Review of a minibinder against an Aha1-like domain

The surface covered by this binder had two sides. One was a set of strands bearing hydrophobic side chains, with acidic residues and a loop nearby. The other was a helix whose glycines and alanine left room for close packing. The target was the Activator of Hsp90 ATPase homologue 1/2-like C-terminal domain-containing protein from Acidimicrobiales, possibly a single domain of it. All structures and binding effects described here were predicted, not measured.

Target sequence: MTDLAHGTVVVDRHYPHPPTAVFAAYSDIEQRSAWSAPSDAEELVFDSHDFRIGGADEFRCGLKGNLVFAGTTRYEQIVDGSLIVFTETVSMNGDLRAVSLVTWHVEADGDGSKLTITDQVTSFGGPDEIEGHRAGYTGILDQLDRFLSTSR

Starting binder, 72 residues: NEPKYSRPFYSALYLYRKKRDEIARFAEEIGSEELLELIEEAEESGGDPELQVRAYELYVELEKERRRRRRR

Co-folded model of the target and the binder:
């Protein structure tokens, strides 16, 4: 039985780094891999990746030692330095949990950048699952801040 | 402080916490000692998120298995 719900999560964050640096943190797979886990308790592994319009990533994530979540990212639009639009599925042990249309929008903001993430979600577990999406973005945005601050 | 977790982890966590009574009833109905023990362990820990998500994972697996058996 599916508990169908739809929702939109919007989060944003200012970074004291130029838009090109913020965008590169995602577009460069070695950089993205360095901050993609929200804490030392978790791990995210890319089994394959292809950052281009029409490309796809396959990833697994979860607690270290037990990566029960998996996902596929498919890139629909990329504007270098500015915009990434993709669809993303997330499964738990093969059971589809959510399908998202996600936008990462990077804009100049003074001498730094504003990153806005918009996640338009269809959930098969109900509205509390969508609240999990909101909670998770905070950790990722914090890790990105740490990464940018240490990588210069 | 609690470690920060990924989006799908928090989703599973919040679903467990919302449906905890339903999950416990399901575990009793099918006689799953493993799920009942995991639910009890999570409660005894004061709601350890990692145990709760582990319980939710097992619940989903067992519910799917029961649905397959009923359809066959």
């Amino acid at each position: 039985m599916t508990d169908l719900a739809h929702g939109t999560v919007v989060v944003d964050r200012h970074y004291p780094h130029p838009p090109t640096a913020v965008f590169a943190a995602y577009s460069d797979i070695e950089q993205r891999s360095a901050w993609s886990a929200p804490s030392d308790a978790e791990e995210l592994v890319f089994d394959s990746h292809d950052f281009r319009i029409g490309g796809a990533d396959e990833f697994r994530c979860g607690l270290k030692g037990n990566l029960v979540f998996a996902g596929t990212t498919r890139y629909e639009q990329i504007v270098d330095g500015s915009l990434i639009v993709f669809t993303e599925t997330v499964s738990m042990n093969g059971d589809l949990r959510a399908v998202s249309l996600v936008t990462w929008h990077v804009e100049a903001d003074g001498d730094g950048s504003k990153l806005t993430i918009t996640d338009q979600v269809t959930s098969f577990g109900g509205p509390d699952e969508i609240e999990g999406h909101r909670a998770g973005y905070t950790g990722i945005l914090d890790q990105l801040d740490r990464f940018l601050s240490t990588s210069r | 402080n609690e470690p920060k977790y990924s989006r799908p982890f928090y989703s599973a966590l919040y679903l467990y916490r919302k449906k905890r009574d339903e999950i416990a009833r399901f575990a009793e109905e099918i006689g799953s000692e493993e799920l009942l023990e995991l639910i009890e362990e999570a409660e005894e820990s004061g709601g350890d998120p990692e145990l709760q998500v582990r319980a939710y994972e097992l619940y989903v697996e067992l519910e799917k298995e029961r649905r397959r058996r009923r359809r066959r």

At the start, the binder's N-terminal loop ran along target P38 to E42. In its first helix, R7 formed a salt bridge with target E88, P8 and F9 covered target L63, F69 and V90, and Y10 and Y14 lay against the target helix. Its third helix reached target V68, M92 and D95. Each step mutated the parent, meaning the best design so far, and was judged against it.

Step 1. On a quick pass, P8F+Y10W seemed to hurt predicted binding badly. In the parent, P8 sat on target F69 and V90, and Y10 on target G132, A135 and G136. The variant could not be placed reliably on the target, so no new contacts explained the loss, and neither enlargement could be blamed alone. Both were dropped.

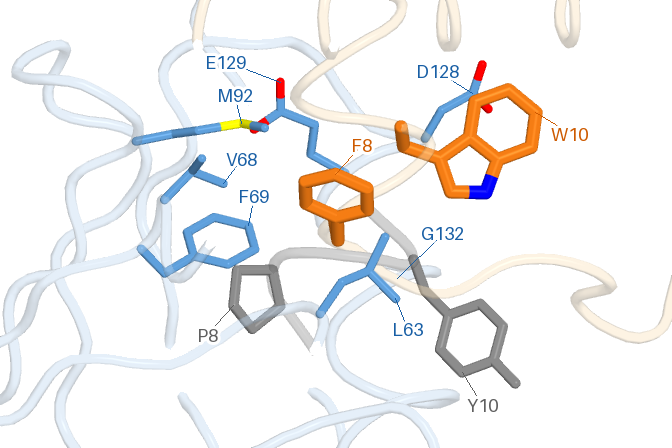
P8F+Y10W is shown near target L63, F69, M92 and G132, with old side chains gray, new ones orange and target residues blue. Throughout, dashed lines are the polar contacts of just the one model drawn; the text goes by what most predictions agree on, which may be fewer bonds.

Step 2. The model output for K4N+Y10W+R72Q was essentially unaltered binding. N4 exchanged the lysine's salt bridge to target D142 for a hydrogen bond to target Q143. W10 kept target G132 and A135 but lost G136, and binder position 72 made no lasting contact. Tryptophan at 10 was therefore tolerable in this company. The parent stayed.

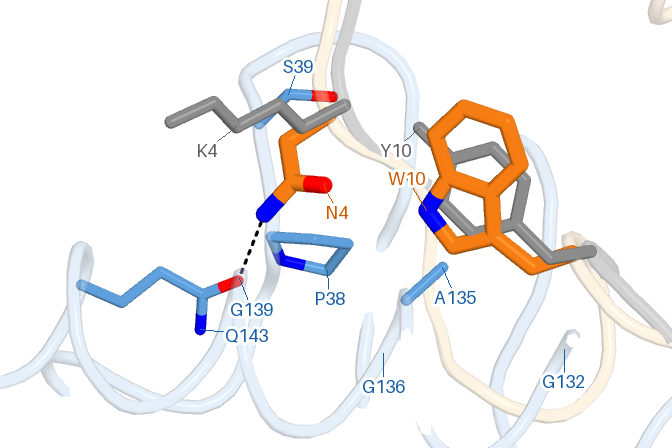
K4N and Y10W are shown with target P38, S39, G132, A135 and Q143.

Step 3. What R7K+E57D did to predicted binding was leave it about as it was. K7 preserved the salt bridge to target E88, while adding a hydrogen bond to target Y137 and contact with target I140. D57 still bonded to target N93. Each mutation conserved its charge and main partner, which probably explained the tie. Neither was kept.

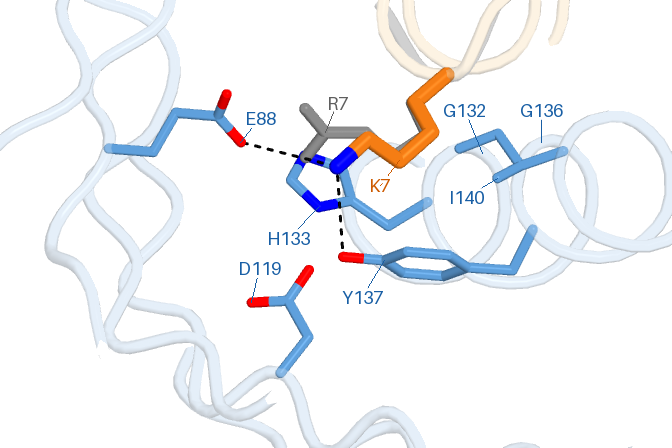
R7K is shown among target E88, H133, G136, Y137 and I140.

Step 4. A first look at K4A+F9W+Y10F predicted much poorer binding. Alanine could not make K4's salt bridge to target D142, tryptophan enlarged the ring that had rested on target L63 and F69, and F10 lacked the tyrosine hydroxyl. No dependable complex emerged to show which mattered, and the variant was discarded.

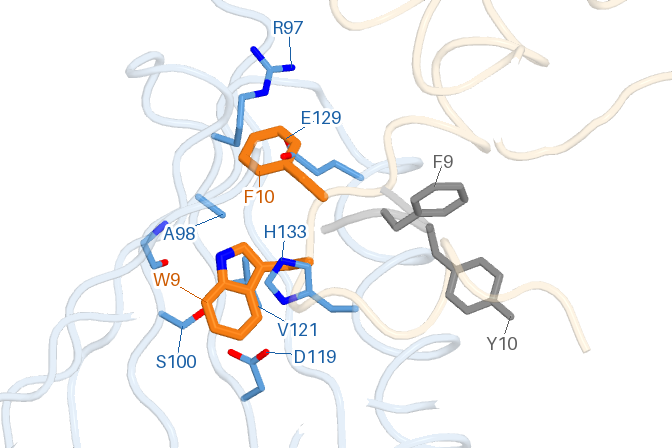
F9W and Y10F, with the variant laid onto the parent's pose, are shown near target R97, V99, E129 and H133.

Step 5. For P8L+Y14Q, the model returned severely impaired binding. P8 had touched target F69 and V90, and Y14 had covered target D128, E131, G132 and A135. Removing a broad ring from that helix may have been costly, but the variant's position was too uncertain to separate the two mutations. The parent remained.

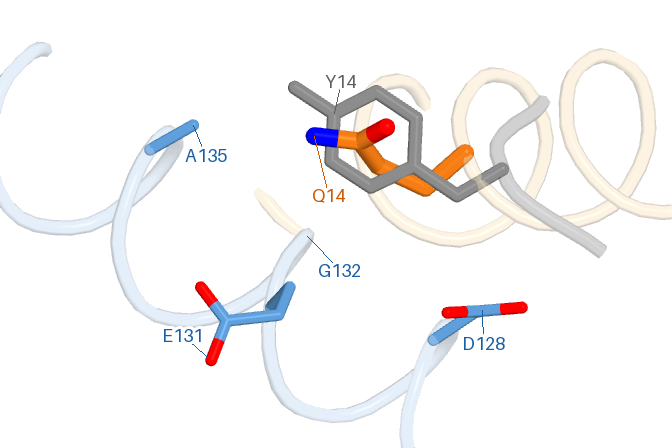
Y14Q is shown against target D128, E131, G132 and A135.

Step 6. The predicted effect of K4N+P8F+R72Q was to strengthen binding. The binder shifted, and F8 reached target F59 and C61 as well as the proline's partners, F69 and V90. N4 gave up the salt bridge to target D142 but hydrogen-bonded to target R146 and the backbone of A34 and S39. Binder Y10 now lay on target G139, I140 and Q143, while Q72 stayed uninvolved. Fuller hydrophobic packing and a better-secured loop plausibly worked together, since P8F had fared badly beside Y10W, and K4N+R72Q had brought no gain beside it. This variant became the parent.

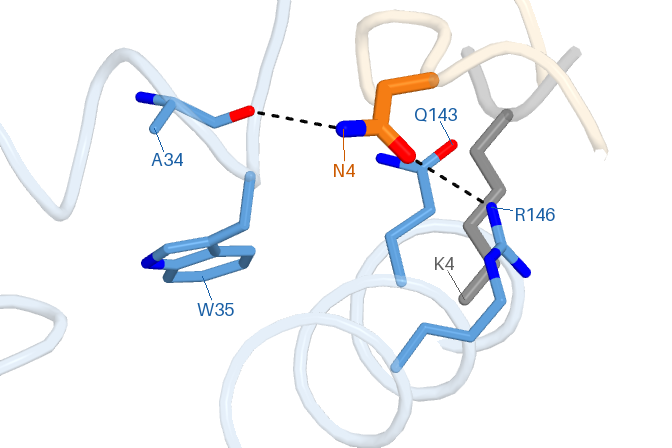
K4N is shown with target A34, W35, Q143 and R146, with the old binder laid onto the new pose.

Step 7. On a quick pass, S11P+R71E appeared very harmful to modelled binding. S11 had hydrogen-bonded to the backbone of target G132, whereas P11 only rested against G132 and H133. Binder Y10 also lost target G139 and Q143. Proline cannot donate a hydrogen bond and may have distorted the helix, making it a likelier cause than E71, which lay off the interface. Both were dropped.

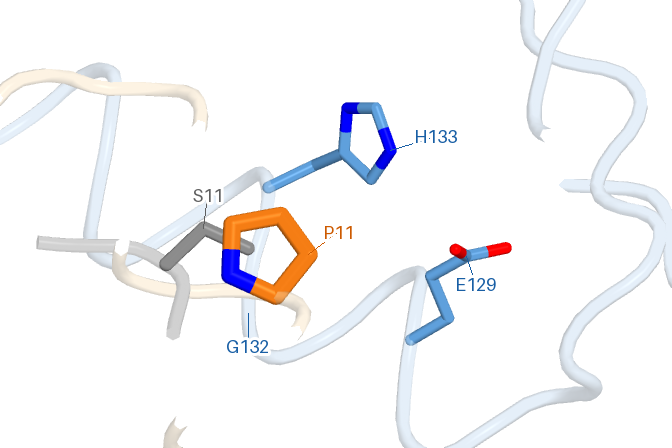
S11P is shown beside target E129, G132 and H133.

Step 8. The model reported little change in binding for E2H+F8L+R54K. L8 held target C61, F69 and V90, though it fell short of F59. H2 replaced a salt bridge to target R146 with simple packing, and K54 stayed on target L63. An aliphatic side chain could apparently serve at binder position 8 in this pose. The parent was retained.

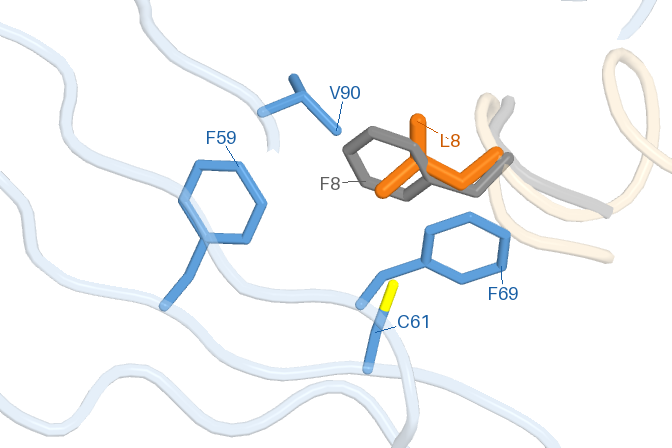
F8L is shown with target F59, C61, F69 and V90.

Step 9. What F8H+Y10V did to computed binding was weaken it greatly. The more polar H8 lost target F59 and C61. V10 touched only target G132, abandoning the tyrosine's packing on G139, I140 and Q143 and its hydrogen bond to Q143. Binder N4 also lost its bond to target R146. Both sides of the interface seemed to loosen, so either mutation could have been responsible, and neither was kept.

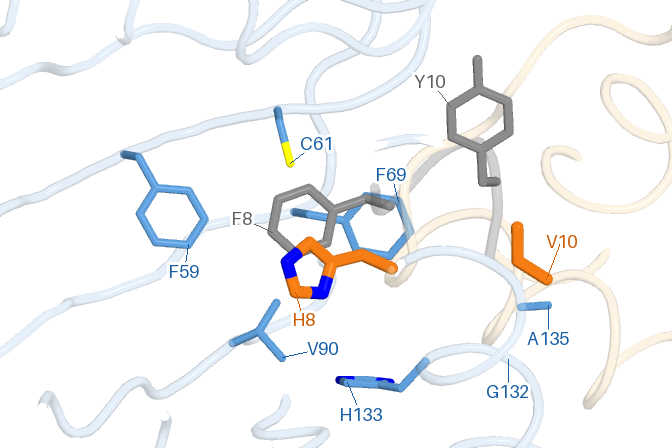
F8H+Y10V is shown with target F59, C61, F69, V90 and G132.

Step 10. A first look at N4Q+F9P predicted a steep loss of binding. The parent's N4 had tied together target A34, S39 and R146, and F9 had lain on target E42 and L63. Glutamine may have been too long for that network, and proline removed an aromatic face, but the variant gave no trustworthy placement to test either idea. It was set aside.

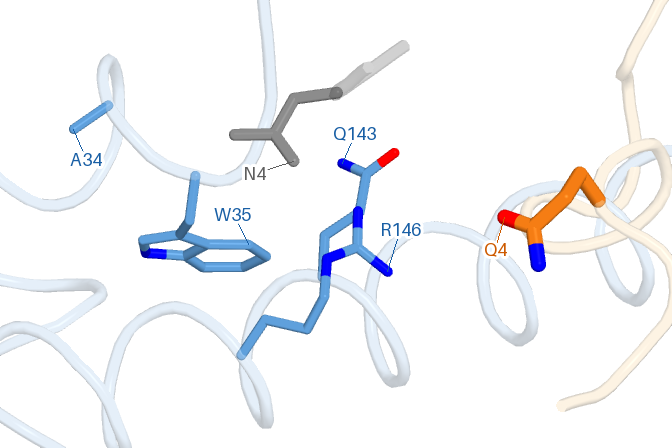
N4Q, with the variant laid onto the parent's pose, is shown near target A34, W35, Q143 and R146.

Step 11. The model output for N4Q+S6L+R7L was heavily impaired binding. L6 lost the serine's hydrogen bonds to target E42, and L7 lost the salt bridge to target E88. The binder moved, bringing Q4 to target E88 and L6 to target W35 through P38, while binder F9 left target E42 and L63. The new packing apparently could not replace the polar pairings. The parent stayed.

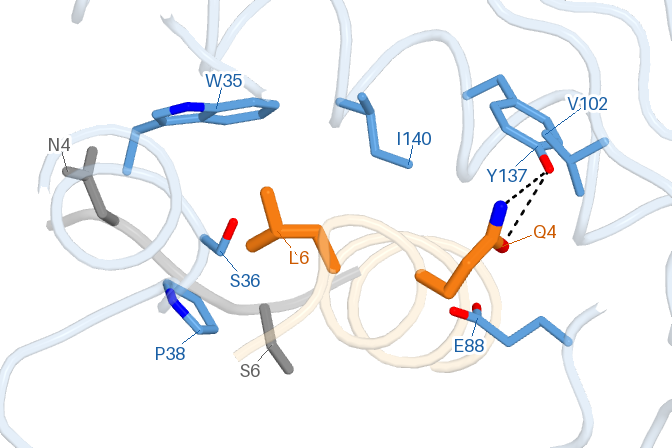
S6L and N4Q are shown among target W35, S36, P38, E88 and I140.

Step 12. The predicted effect of S6D+L15E was to weaken binding sharply. S6 had bonded to target E42, and L15 had leaned on target D128 and E129. Both mutations thus put negative charge where the target was already acidic. Repulsion was a reasonable inference, although no reliable bound structure supported it. Both were discarded.

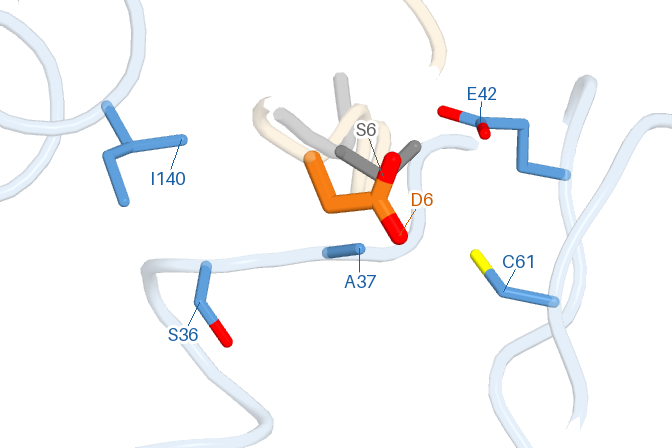
S6D, with the variant laid onto the parent's pose, is shown near target S36, A37, E42 and C61.

Step 13. On a quick pass, K19R+E61P seemed to help predicted binding. R19 only grazed target D128, which the lysine had packed against, and binder position 61 had no steady contact before or after. Elsewhere, binder N4 gained target P38, binder R67 formed a salt bridge with target D3, and binder R7 lost target Y137. Proline may have reshaped the third helix, but the mutated residues' own contacts did not explain the gain. Both were carried forward.

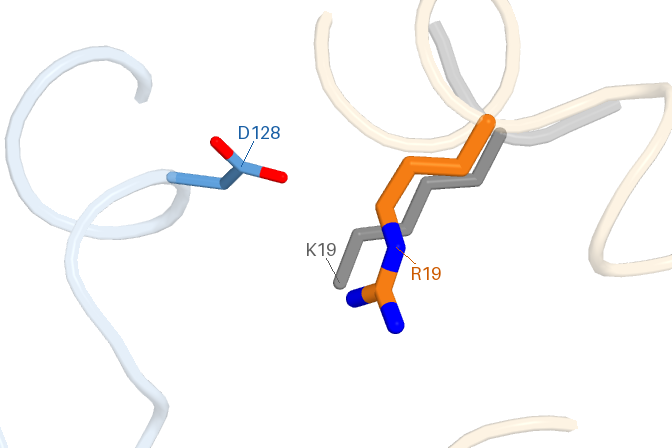
K19R is shown beside target D128.

Step 14. For A12Q+E57Y, the model returned improved binding. Q12 reached target F69, where alanine had made no lasting contact. E57 had touched target V68 and M92, whereas Y57 spread over target G62, L63, V68 and F69 and hydrogen-bonded to the L63 backbone. Covering more of this hydrophobic patch probably outweighed the loss of binder S11's hydrogen bond, though the credit could not be divided. Both mutations entered the parent.

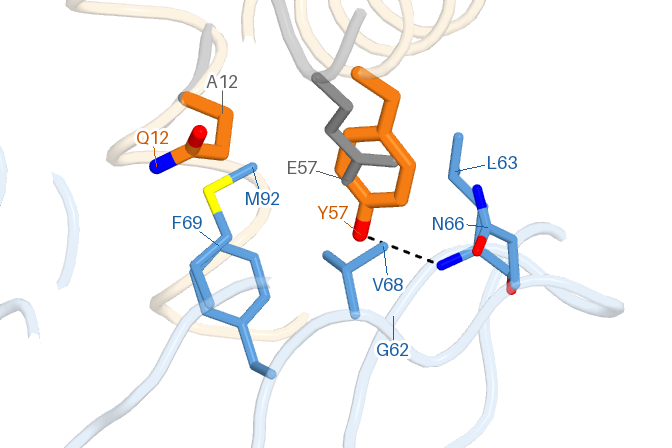
E57Y and A12Q are shown with target G62, L63, V68, F69 and M92.

Step 15. What F9M+R71T did to modelled binding was leave it roughly unchanged. M9 kept target E42 but lost L63, and binder position 71 remained away from the target. Other binder residues, including Y57, also covered target L63, perhaps making the ring at 9 dispensable. Neither mutation was adopted.

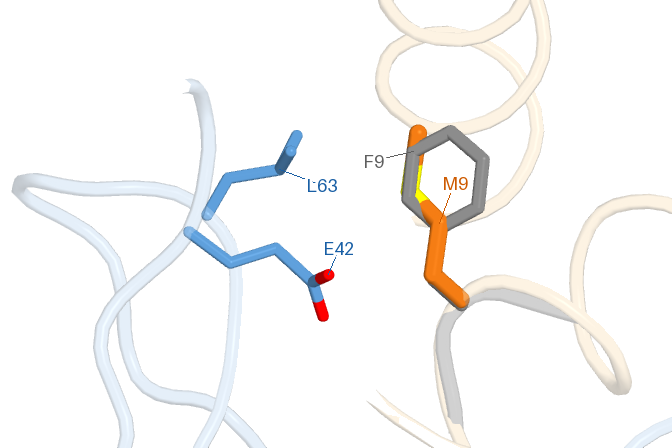
F9M is shown with target E42 and L63.

Step 16. A first look at S6G+V53L+R71E predicted far weaker binding. G6 kept the backbone hydrogen bond to target E42 but lacked the serine's side-chain bond. L53 scarcely reached target L63, which also lost its contact with binder F9 and its hydrogen bond to binder Y57. A looser loop or disturbed packing could have accounted for this. E71 made no steady contact but could not be cleared, having appeared in two heavy losses. The parent stood.

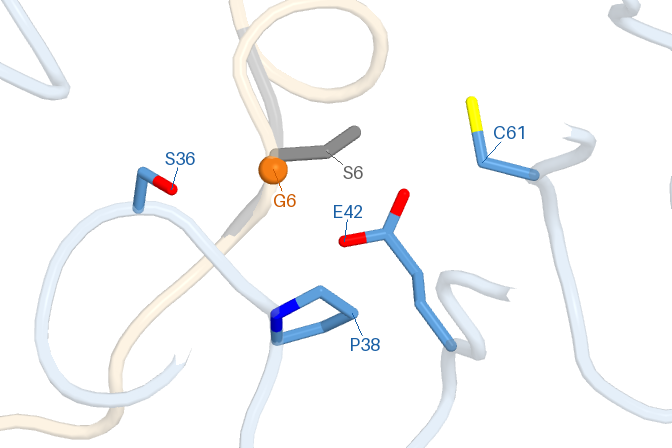
S6G is shown with target S36, P38, E42 and C61.

The best design came from step 14 and carried K4N+P8F+A12Q+K19R+E57Y+E61P+R72Q. It was predicted to bind far better than the start, with a confidently modelled interface in which R19 now formed a salt bridge with target D128.

Final binder: NEPNYSRFFYSQLYLYRKRRDEIARFAEEIGSEELLELIEEAEESGGDPELQVRAYYLYVPLEKERRRRRRQ

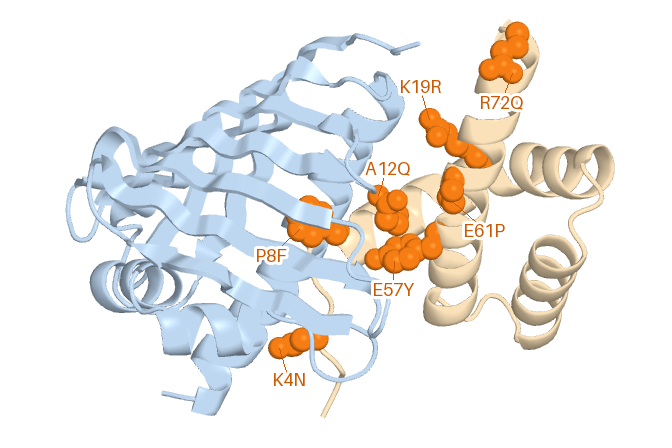
The whole final complex is shown with the target pale blue, the binder pale orange and side chains that differ from the start as orange spheres.

The predictions favored an interface carried by binder positions 4 to 10, with polar anchors around a hydrophobic center. They favored asparagine at 4 for target A34, S39 and R146, serine at 6 for target E42, and arginine or lysine at 7 for target E88. Position 8 suited phenylalanine or leucine against target C61, F69 and V90, though only in designs that also had N4. Phenylalanine or methionine served at 9, and a large aromatic at 10 suited the target helix. Tyrosine at 57 with glutamine at 12 extended coverage around target L63 and F69, while R19 with P61 helped for unclear reasons. The changes to avoid, all inferred from combined mutations, were acidic residues facing target E42, D128 or E129, loss of the polar side chains at 6 and 7, glutamine at 4, proline at 9 or 11, histidine at 8, and removal of the rings at 10 or 14.